# Side-chain swaps in a nanobody designed against a GntR family regulator

The target is a GntR family transcriptional regulator/aminotransferase from Pseudomonadota, possibly a single domain of it: MRDTLELQQGAMLAAAARYFPAATRVTRPAGGYFLWFEFPEQVDSLQVFQMALAQGISLAPGPIFSASQRFKNCARLNYGTPWDERSEQAMAMLGRIIASF

The starting nanobody, numbered sequentially rather than by an antibody scheme, is: EVQLVESGGGVVQPGGSLRLSCAASGFTLSDSLNYWYRQAAGIERELIASIYTSGGTYYVDSVKGRFTISRDNSENTMYLQMNSLRAEDTGLYYCASLDLGGRREFPLSNTYWGQGTLVTVSS

Here is the predicted structure of the unmutated complex.
């Protein structure tokens, strides 16, 4: 029996490696079904969130995780749903949005 | 020095088979996420298969049932067995690895690529 979450995490990492800037850092948490991304310093993840939402893509921008609104170039992405072509297209669109900064 | 070296590409008739190899040096495939990509003329590279540290695998629908990714840890080599080849499978095939380094935090620049091996499926 295969671990579906491991397959979904791997798919998200592959897409990030393909579409996101190479300088991006990734943290895999000890548990859960999300990845934490730190984009290049110029990237404003609140703006990424707004631009992505306009395309029907949801993420959790870093500032919502800190009362002082730290982590301005960070975001949390959830891989807890089955990976499909829409997931791939969403990551490609995020990559284009991130690169626009 | 980190290297990925593909081999096994060639010309084959439709319905034929090929086995691609990707030998890694400078890092360990079993500690990495490992991928096969292909690139047809005029198209961006597309992911076609993955093998994870656990040995779990993923395939895109267009190759599922025909292609099999595998890894030989003792040889630090991964493979792509391609069966029932079709003309639309023609392209450059690249192996790629995201080296996790046994860490929870890592840069995406830890992604290494091979130079590619050409597969041509023609009558």
């Amino acid at each position: 029996m295969r671990d579906t979450l491991e397959l979904q995490q791997g798919a998200m990492l592959a897409a990030a490696a393909r579409y996101f800037p190479a300088a991006t850092r990734v943290t895999r948490p000890a548990g859960g079904y999300f990845l934490w991304f730190e984009f290049p310093e110029q990237v404003d993840s609140l703006q990424v969130f707004q631009m992505a939402l306009a395309q029907g893509i949801s993420l959790a921008p870093g500032p919502i995780f800190s009362a002082s609104q730290r982590f301005k170039n960070c975001a949390r992405l959830n891989y807890g749903t089955p990976w499909d072509e829409r997931s791939e297209q969403a990551m490609a669109m995020l990559g284009r949005i991130i690169a626009s900064f | 020095e980190v290297q990925l070296v593909e081999s096994g590409g060639g010309v084959v008739q439709p319905g034929g088979s090929l086995r691609l190899s990707c030998a890694a040096s400078g890092f360990t495939l079993s500690d990495s996420l490992n991928y096969w990509y292909r690139q047809a003329a005029g198209i961006e590279r597309e992911l076609i298969a993955s093998i994870y540290t656990s040995g779990g695998t993923y395939y895109v629908d267009s190759v599922k049932g025909r292609f099999t990714i595998s890894r030989d840890n003792s040889e630090n080599t991964m493979y792509l067995q391609m069966n029932s080849l079709r003309a639309e499978d023609t392209g450059l095939y690249y192996c790629a690895s995201l080296d996790l380094g046994g860490r929870r935090e890592f840069p995406l620049s830890n992604t290494y690529w091979g130079q590619g091996t050409l597969v041509t499926v023609s009558s």

Every structure and every effect on binding here is a computed prediction, not a measurement.

Does p.Phe106Met make the binder less sticky? Phe106, in the CDR3 loop, rests against the target's Leu13, Val26 and Arg28 and shares a backbone hydrogen bond with Val26. Yes, the candidate is predicted to be less sticky, so Phe stays. No reliable complex emerges, but flexible methionine may fill this space less well than a flat ring.

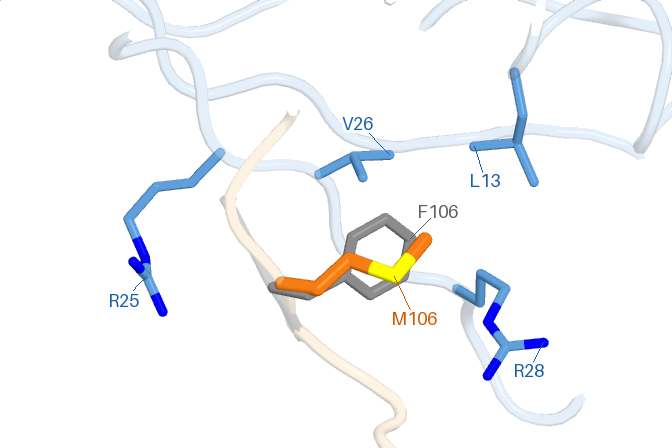
The p.Phe106Met swap, with the old side chain gray, the new one orange, and target residues Leu13, Val26 and Arg28 blue. Here and below, any dashes link polar atoms that lie close in one sampled model; a bond that most other predictions lack is treated as absent in the text.

How does p.Leu108Lys change affinity? Leu108 of CDR3 nestles among the target's Ala16, Ala17, Ala22, Thr24 and Val26, bonding backbone to backbone with Thr24. The swap lowers predicted affinity and is dropped. Its contacts are uncertain, though burying a charge among mostly nonpolar neighbors is likely costly.

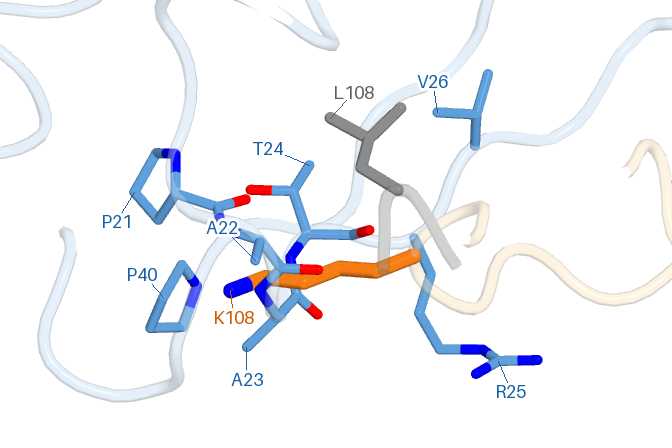
The p.Leu108Lys variant laid onto the earlier pose, near target residues Ala22, Thr24 and Val26.

What is the expected outcome of p.Tyr58Gln? Tyr58, in CDR2, only grazes the target's Trp83. Predicted binding improves, making this the best design so far. Gln58 settles against the target's Leu7, and binder Leu108 gains contact with target Phe20, while binder Ser54 loses its backbone hydrogen bond to target Glu6. The slimmer side chain may fit better beside the target helix.

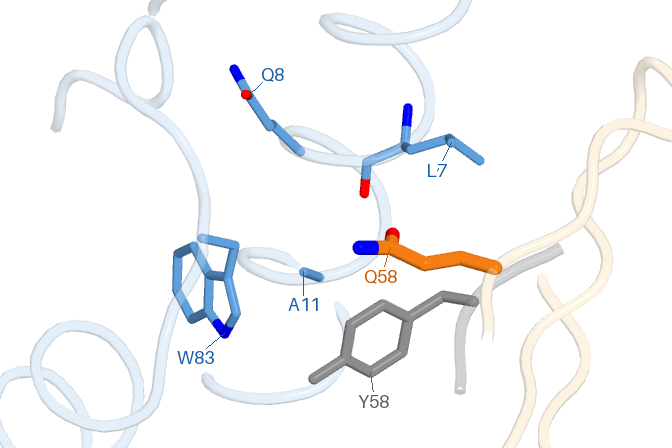
The p.Tyr58Gln swap beside target residues Leu7 and Trp83.

With Gln58 carried forward, does p.Phe106Lys loosen the binder's hold? It removes the ring lying against the target's Leu13, Val26 and Arg28. Yes, the modelled hold is far weaker, and Phe remains. The binder cannot be placed with confidence, but lysine plausibly gives up nonpolar packing while bringing a positive charge near Arg28.

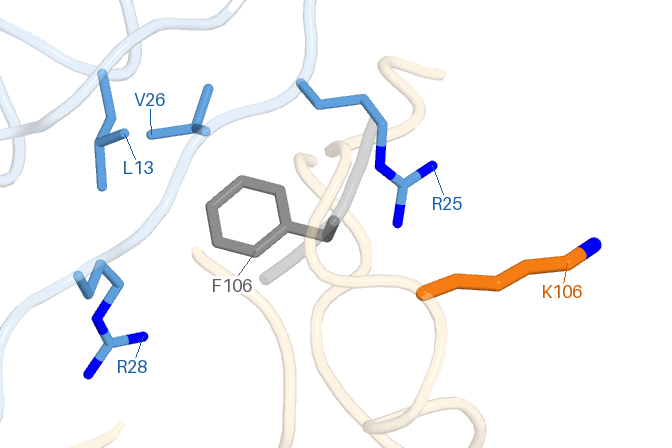
The p.Phe106Lys variant laid onto the earlier pose, near target residues Leu13, Val26 and Arg28.

What does p.Leu108Gln do to affinity? The binder's Leu108 now touches the target's Phe20 as well as Ala16, Ala17, Ala22, Thr24 and Val26. Predicted affinity falls sharply, so Leu is kept. There is no dependable structure to inspect, but glutamine is neutral, which suggests that this hollow disfavors polarity even without a charge.

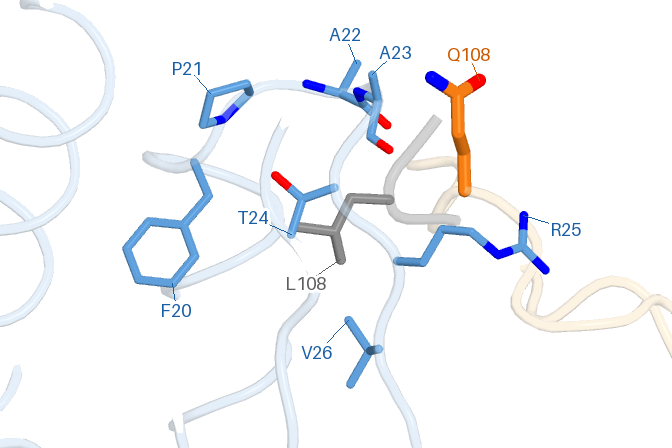
The p.Leu108Gln variant laid onto the earlier pose, near target residues Phe20, Ala22 and Val26.

What should we expect from p.Ser54Phe? Ser54 of CDR2 hydrogen-bonds to the target's Glu6. Computed binding diminishes, and the candidate is set aside. Where the ring would sit is unclear, but it has no hydroxyl to offer Glu6, which may account for the loss.

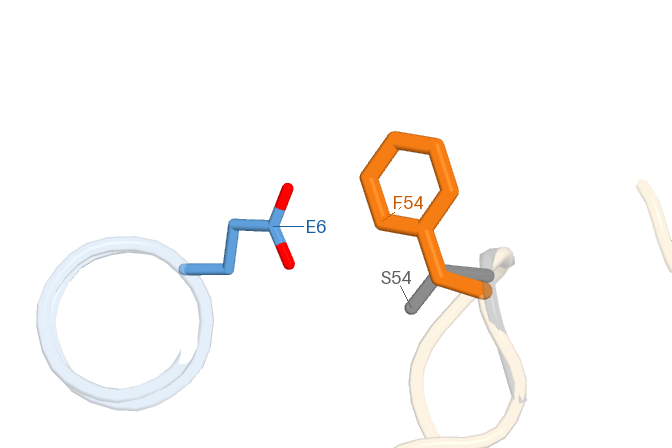
The p.Ser54Phe swap beside target residue Glu6.

Is the binder less sticky with p.Leu100Gln? Leu100, in CDR3, merely brushes the target's Arg28. Yes, it is predicted to be much less sticky, and Leu stays. No trustworthy pose results, and such a light original contact does not explain so large a drop. Perhaps the leucine helps shape its own loop.

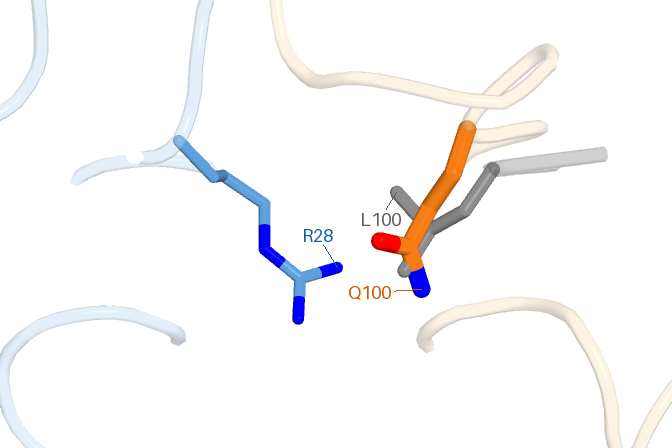
The p.Leu100Gln variant laid onto the earlier pose, near target residue Arg28.

How does p.Leu108Lys affect affinity now that the binder carries Gln58? The leucine still occupies the hollow that includes the target's Ala16, Phe20 and Val26. Predicted affinity lands far below the best design so far, and the swap is discarded. The pose is again unresolved, and a charge in a greasy site remains the likely problem.

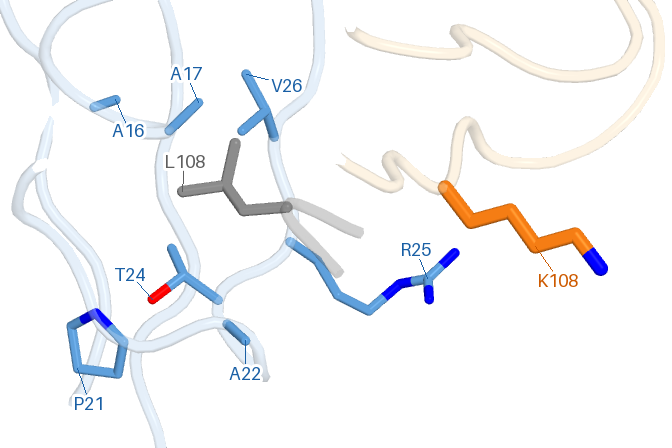
The p.Leu108Lys variant laid onto the earlier pose, near target residues Ala16, Ala17 and Val26.

What is the likely result of p.Leu33Asn? Leu33, in CDR1, leans on Leu13 of the target helix. Predicted binding improves greatly, and this becomes the best design so far. Asn33 only skims the target's Gly10 and Leu13, and binder Glu105 no longer sits near the like-charged target Glu38. Relief of that repulsion, or an easier fit against the helix, may help, though the contacts do not fully explain a gain this large.

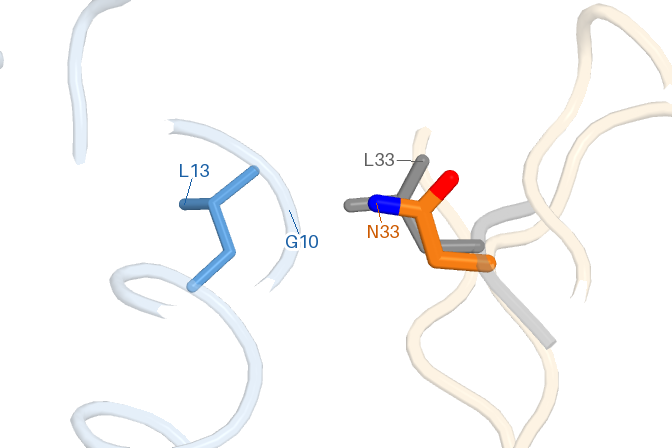
The p.Leu33Asn swap beside target residues Gly10 and Leu13.

Added to Asn33 and Gln58, does p.Pro107Ser make the binder less sticky? Pro107 of CDR3 lies against the target's Arg25. No, it is predicted to be stickier, and Ser107 joins the best design so far. The serine trades that packing for a hydrogen bond to the backbone of target Ala22, probably securing the loop in a way proline's side chain cannot.

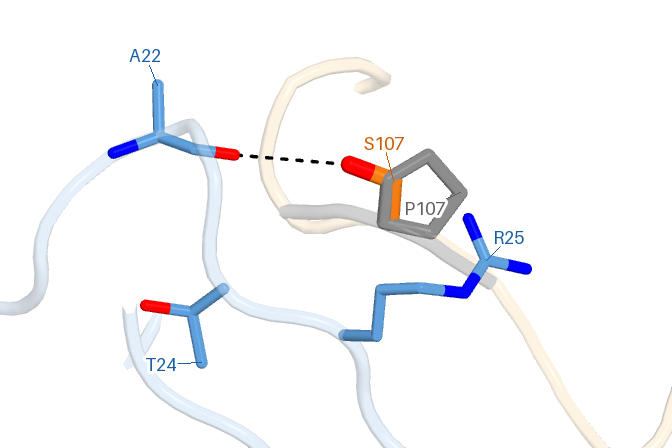
The p.Pro107Ser swap beside target residues Ala22, Thr24 and Arg25.

How does affinity respond to p.Ser54Tyr? The binder's Ser54 still has its hydrogen bond to the target's Glu6. Modelled affinity goes down, so Ser is retained. Tyr54 presses against Glu6 without making that bond. Together with the phenylalanine result, this suggests that the acid prefers a small hydrogen-bond donor to a ring.

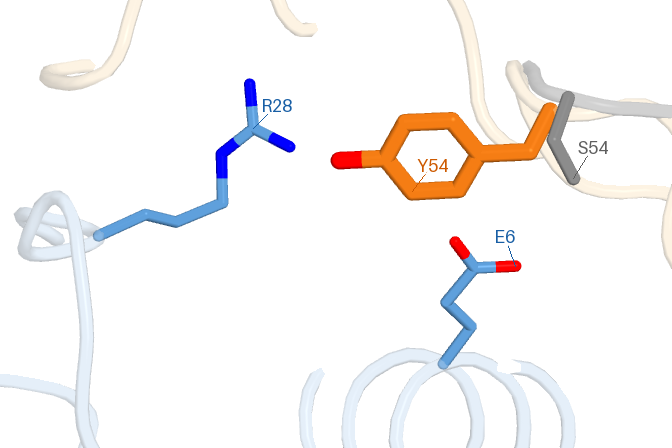
The p.Ser54Tyr swap with target residues Glu6 and Arg28.

What binding outcome is expected for p.Tyr52Lys? Tyr52, in CDR2, covers the target's Leu7 and Gly10. Binding is predicted to be far poorer, and Tyr stays. The new contacts cannot be assigned reliably. Glycine leaves a flat patch on a helix, which a broad ring probably covers better than a charged chain can.

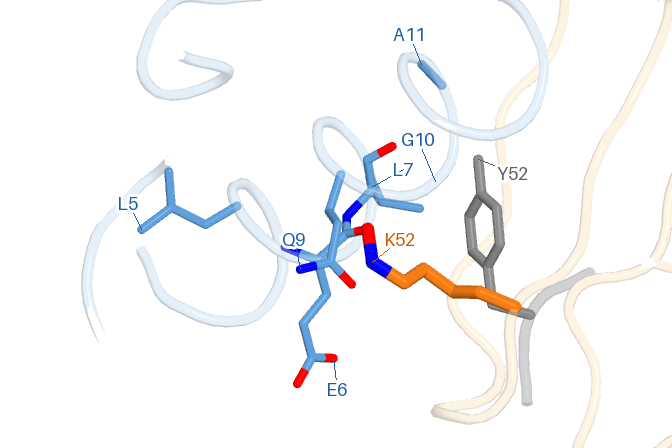
The p.Tyr52Lys swap near target residues Glu6, Leu7 and Gly10.

Does p.Asn33Tyr weaken the binder's grip? Asn33 makes only glancing contact with the target's Gly10 and Leu13. Yes, the predicted grip is weaker, so Asn is kept. Yet Tyr33 packs against both residues and hydrogen-bonds to target Gln9, while binder Tyr35 and Ser54 gain hydrogen bonds to target Gly10 and Glu6, respectively. These added contacts do not explain the decline. Since leucine also trails asparagine, this position may favor a compact polar side chain.

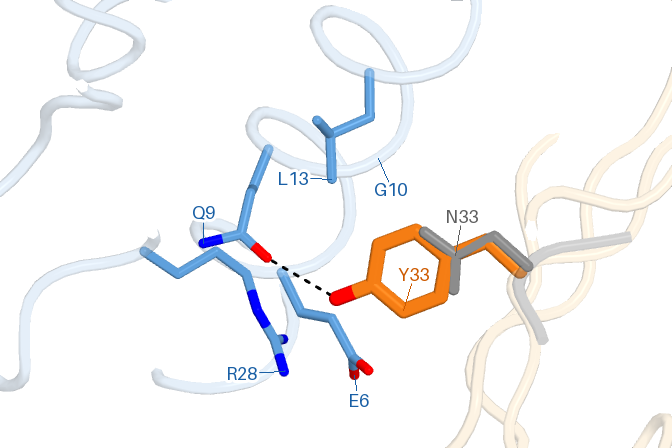
The p.Asn33Tyr swap beside target residues Gln9, Gly10 and Leu13.

How does p.Phe106Trp change affinity? The binder's phenyl ring still spans the target's Leu13, Val26 and Arg28. Computed affinity drops steeply, and Phe keeps its place. No convincing arrangement emerges, but tryptophan may simply be too large. With methionine and lysine also losing, the site seems to select for shape as well as greasiness.

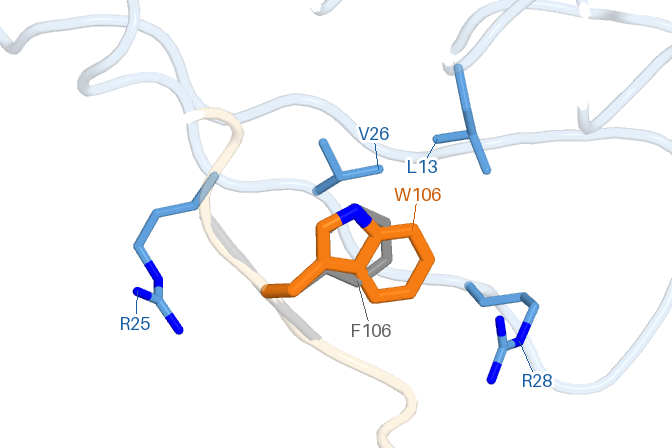
The p.Phe106Trp swap near target residues Leu13, Val26 and Arg28.

What can we expect of p.Glu105Asp? Glu105 of CDR3 lies along the target's Arg25 and forms a salt bridge with it. Predicted binding is greatly diminished, so Glu remains. The geometry is uncertain, but aspartate has the same charge on a chain one carbon shorter, which points to reach as the likely issue.

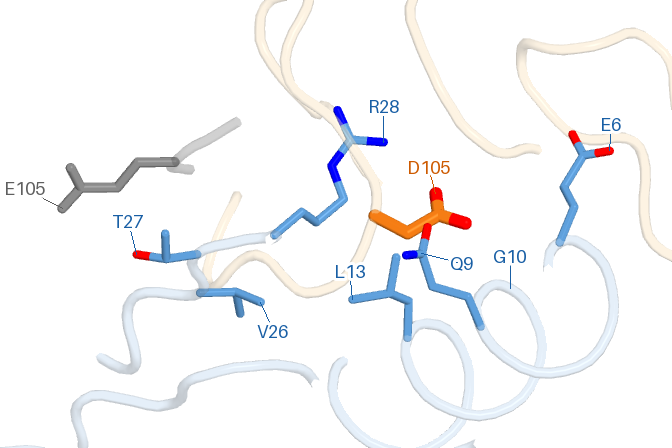
The p.Glu105Asp variant laid onto the earlier pose, with target residues Val26, Thr27 and Arg28.

Does the binder become less sticky with p.Arg104Ser? Arg104 of CDR3 pairs its backbone with that of the target's Arg28. No, it is predicted to be about equally sticky, and the best design so far keeps Arg. Ser104 makes the same hydrogen bond, so the side chain probably matters little here.

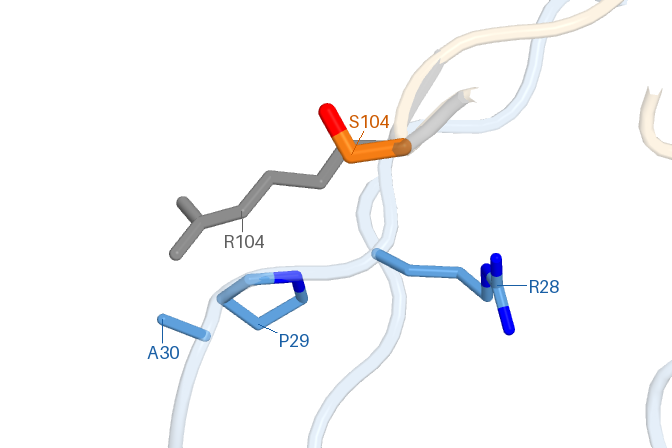
The p.Arg104Ser swap beside target residues Arg28, Pro29 and Ala30.

The best design overall combines p.Leu33Asn, p.Tyr58Gln and p.Pro107Ser. Its interface is modelled with confidence, and it is predicted to bind far better than the starting nanobody.

Its sequence is: EVQLVESGGGVVQPGGSLRLSCAASGFTLSDSNNYWYRQAAGIERELIASIYTSGGTQYVDSVKGRFTISRDNSENTMYLQMNSLRAEDTGLYYCASLDLGGRREFSLSNTYWGQGTLVTVSS

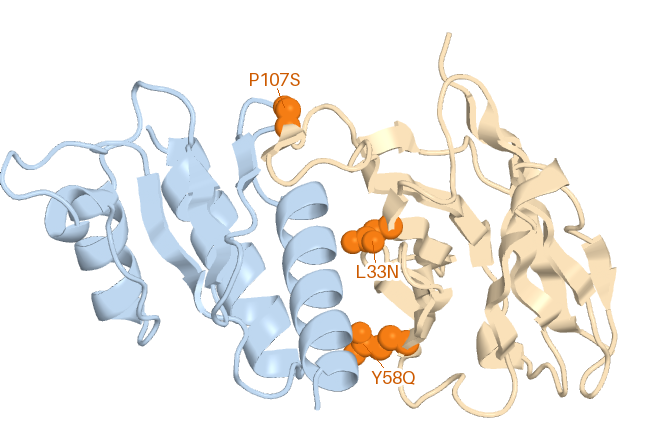
The whole final complex, with the target pale blue, the binder pale orange, and the changed side chains Asn33, Gln58 and Ser107 as orange spheres.

The predictions favor a binder whose CDR3 runs along the target from Ala22 to Arg28, fastened by backbone hydrogen bonds. Within that loop, they favor Phe106 against the target's Leu13, Val26 and Arg28, nonpolar Leu108 in the neighboring hollow, and an acid with the reach of Glu105 for target Arg25. A small hydrogen-bond donor suits position 107. Leu100 is worth keeping despite its light contact, whereas position 104, which binds through its backbone, tolerates serine.

Facing the target helix, the favored binder residues are aromatic Tyr52 over Leu7 and Gly10, small Ser54 bonded to Glu6, and modest polar side chains at 33 and 58. The predictions argue against polar or charged residues at 108, methionine or tryptophan at 106, lysine at 52 or 106, a shorter acid at 105, and bulky rings at 33 or 54, even when a ring adds contacts.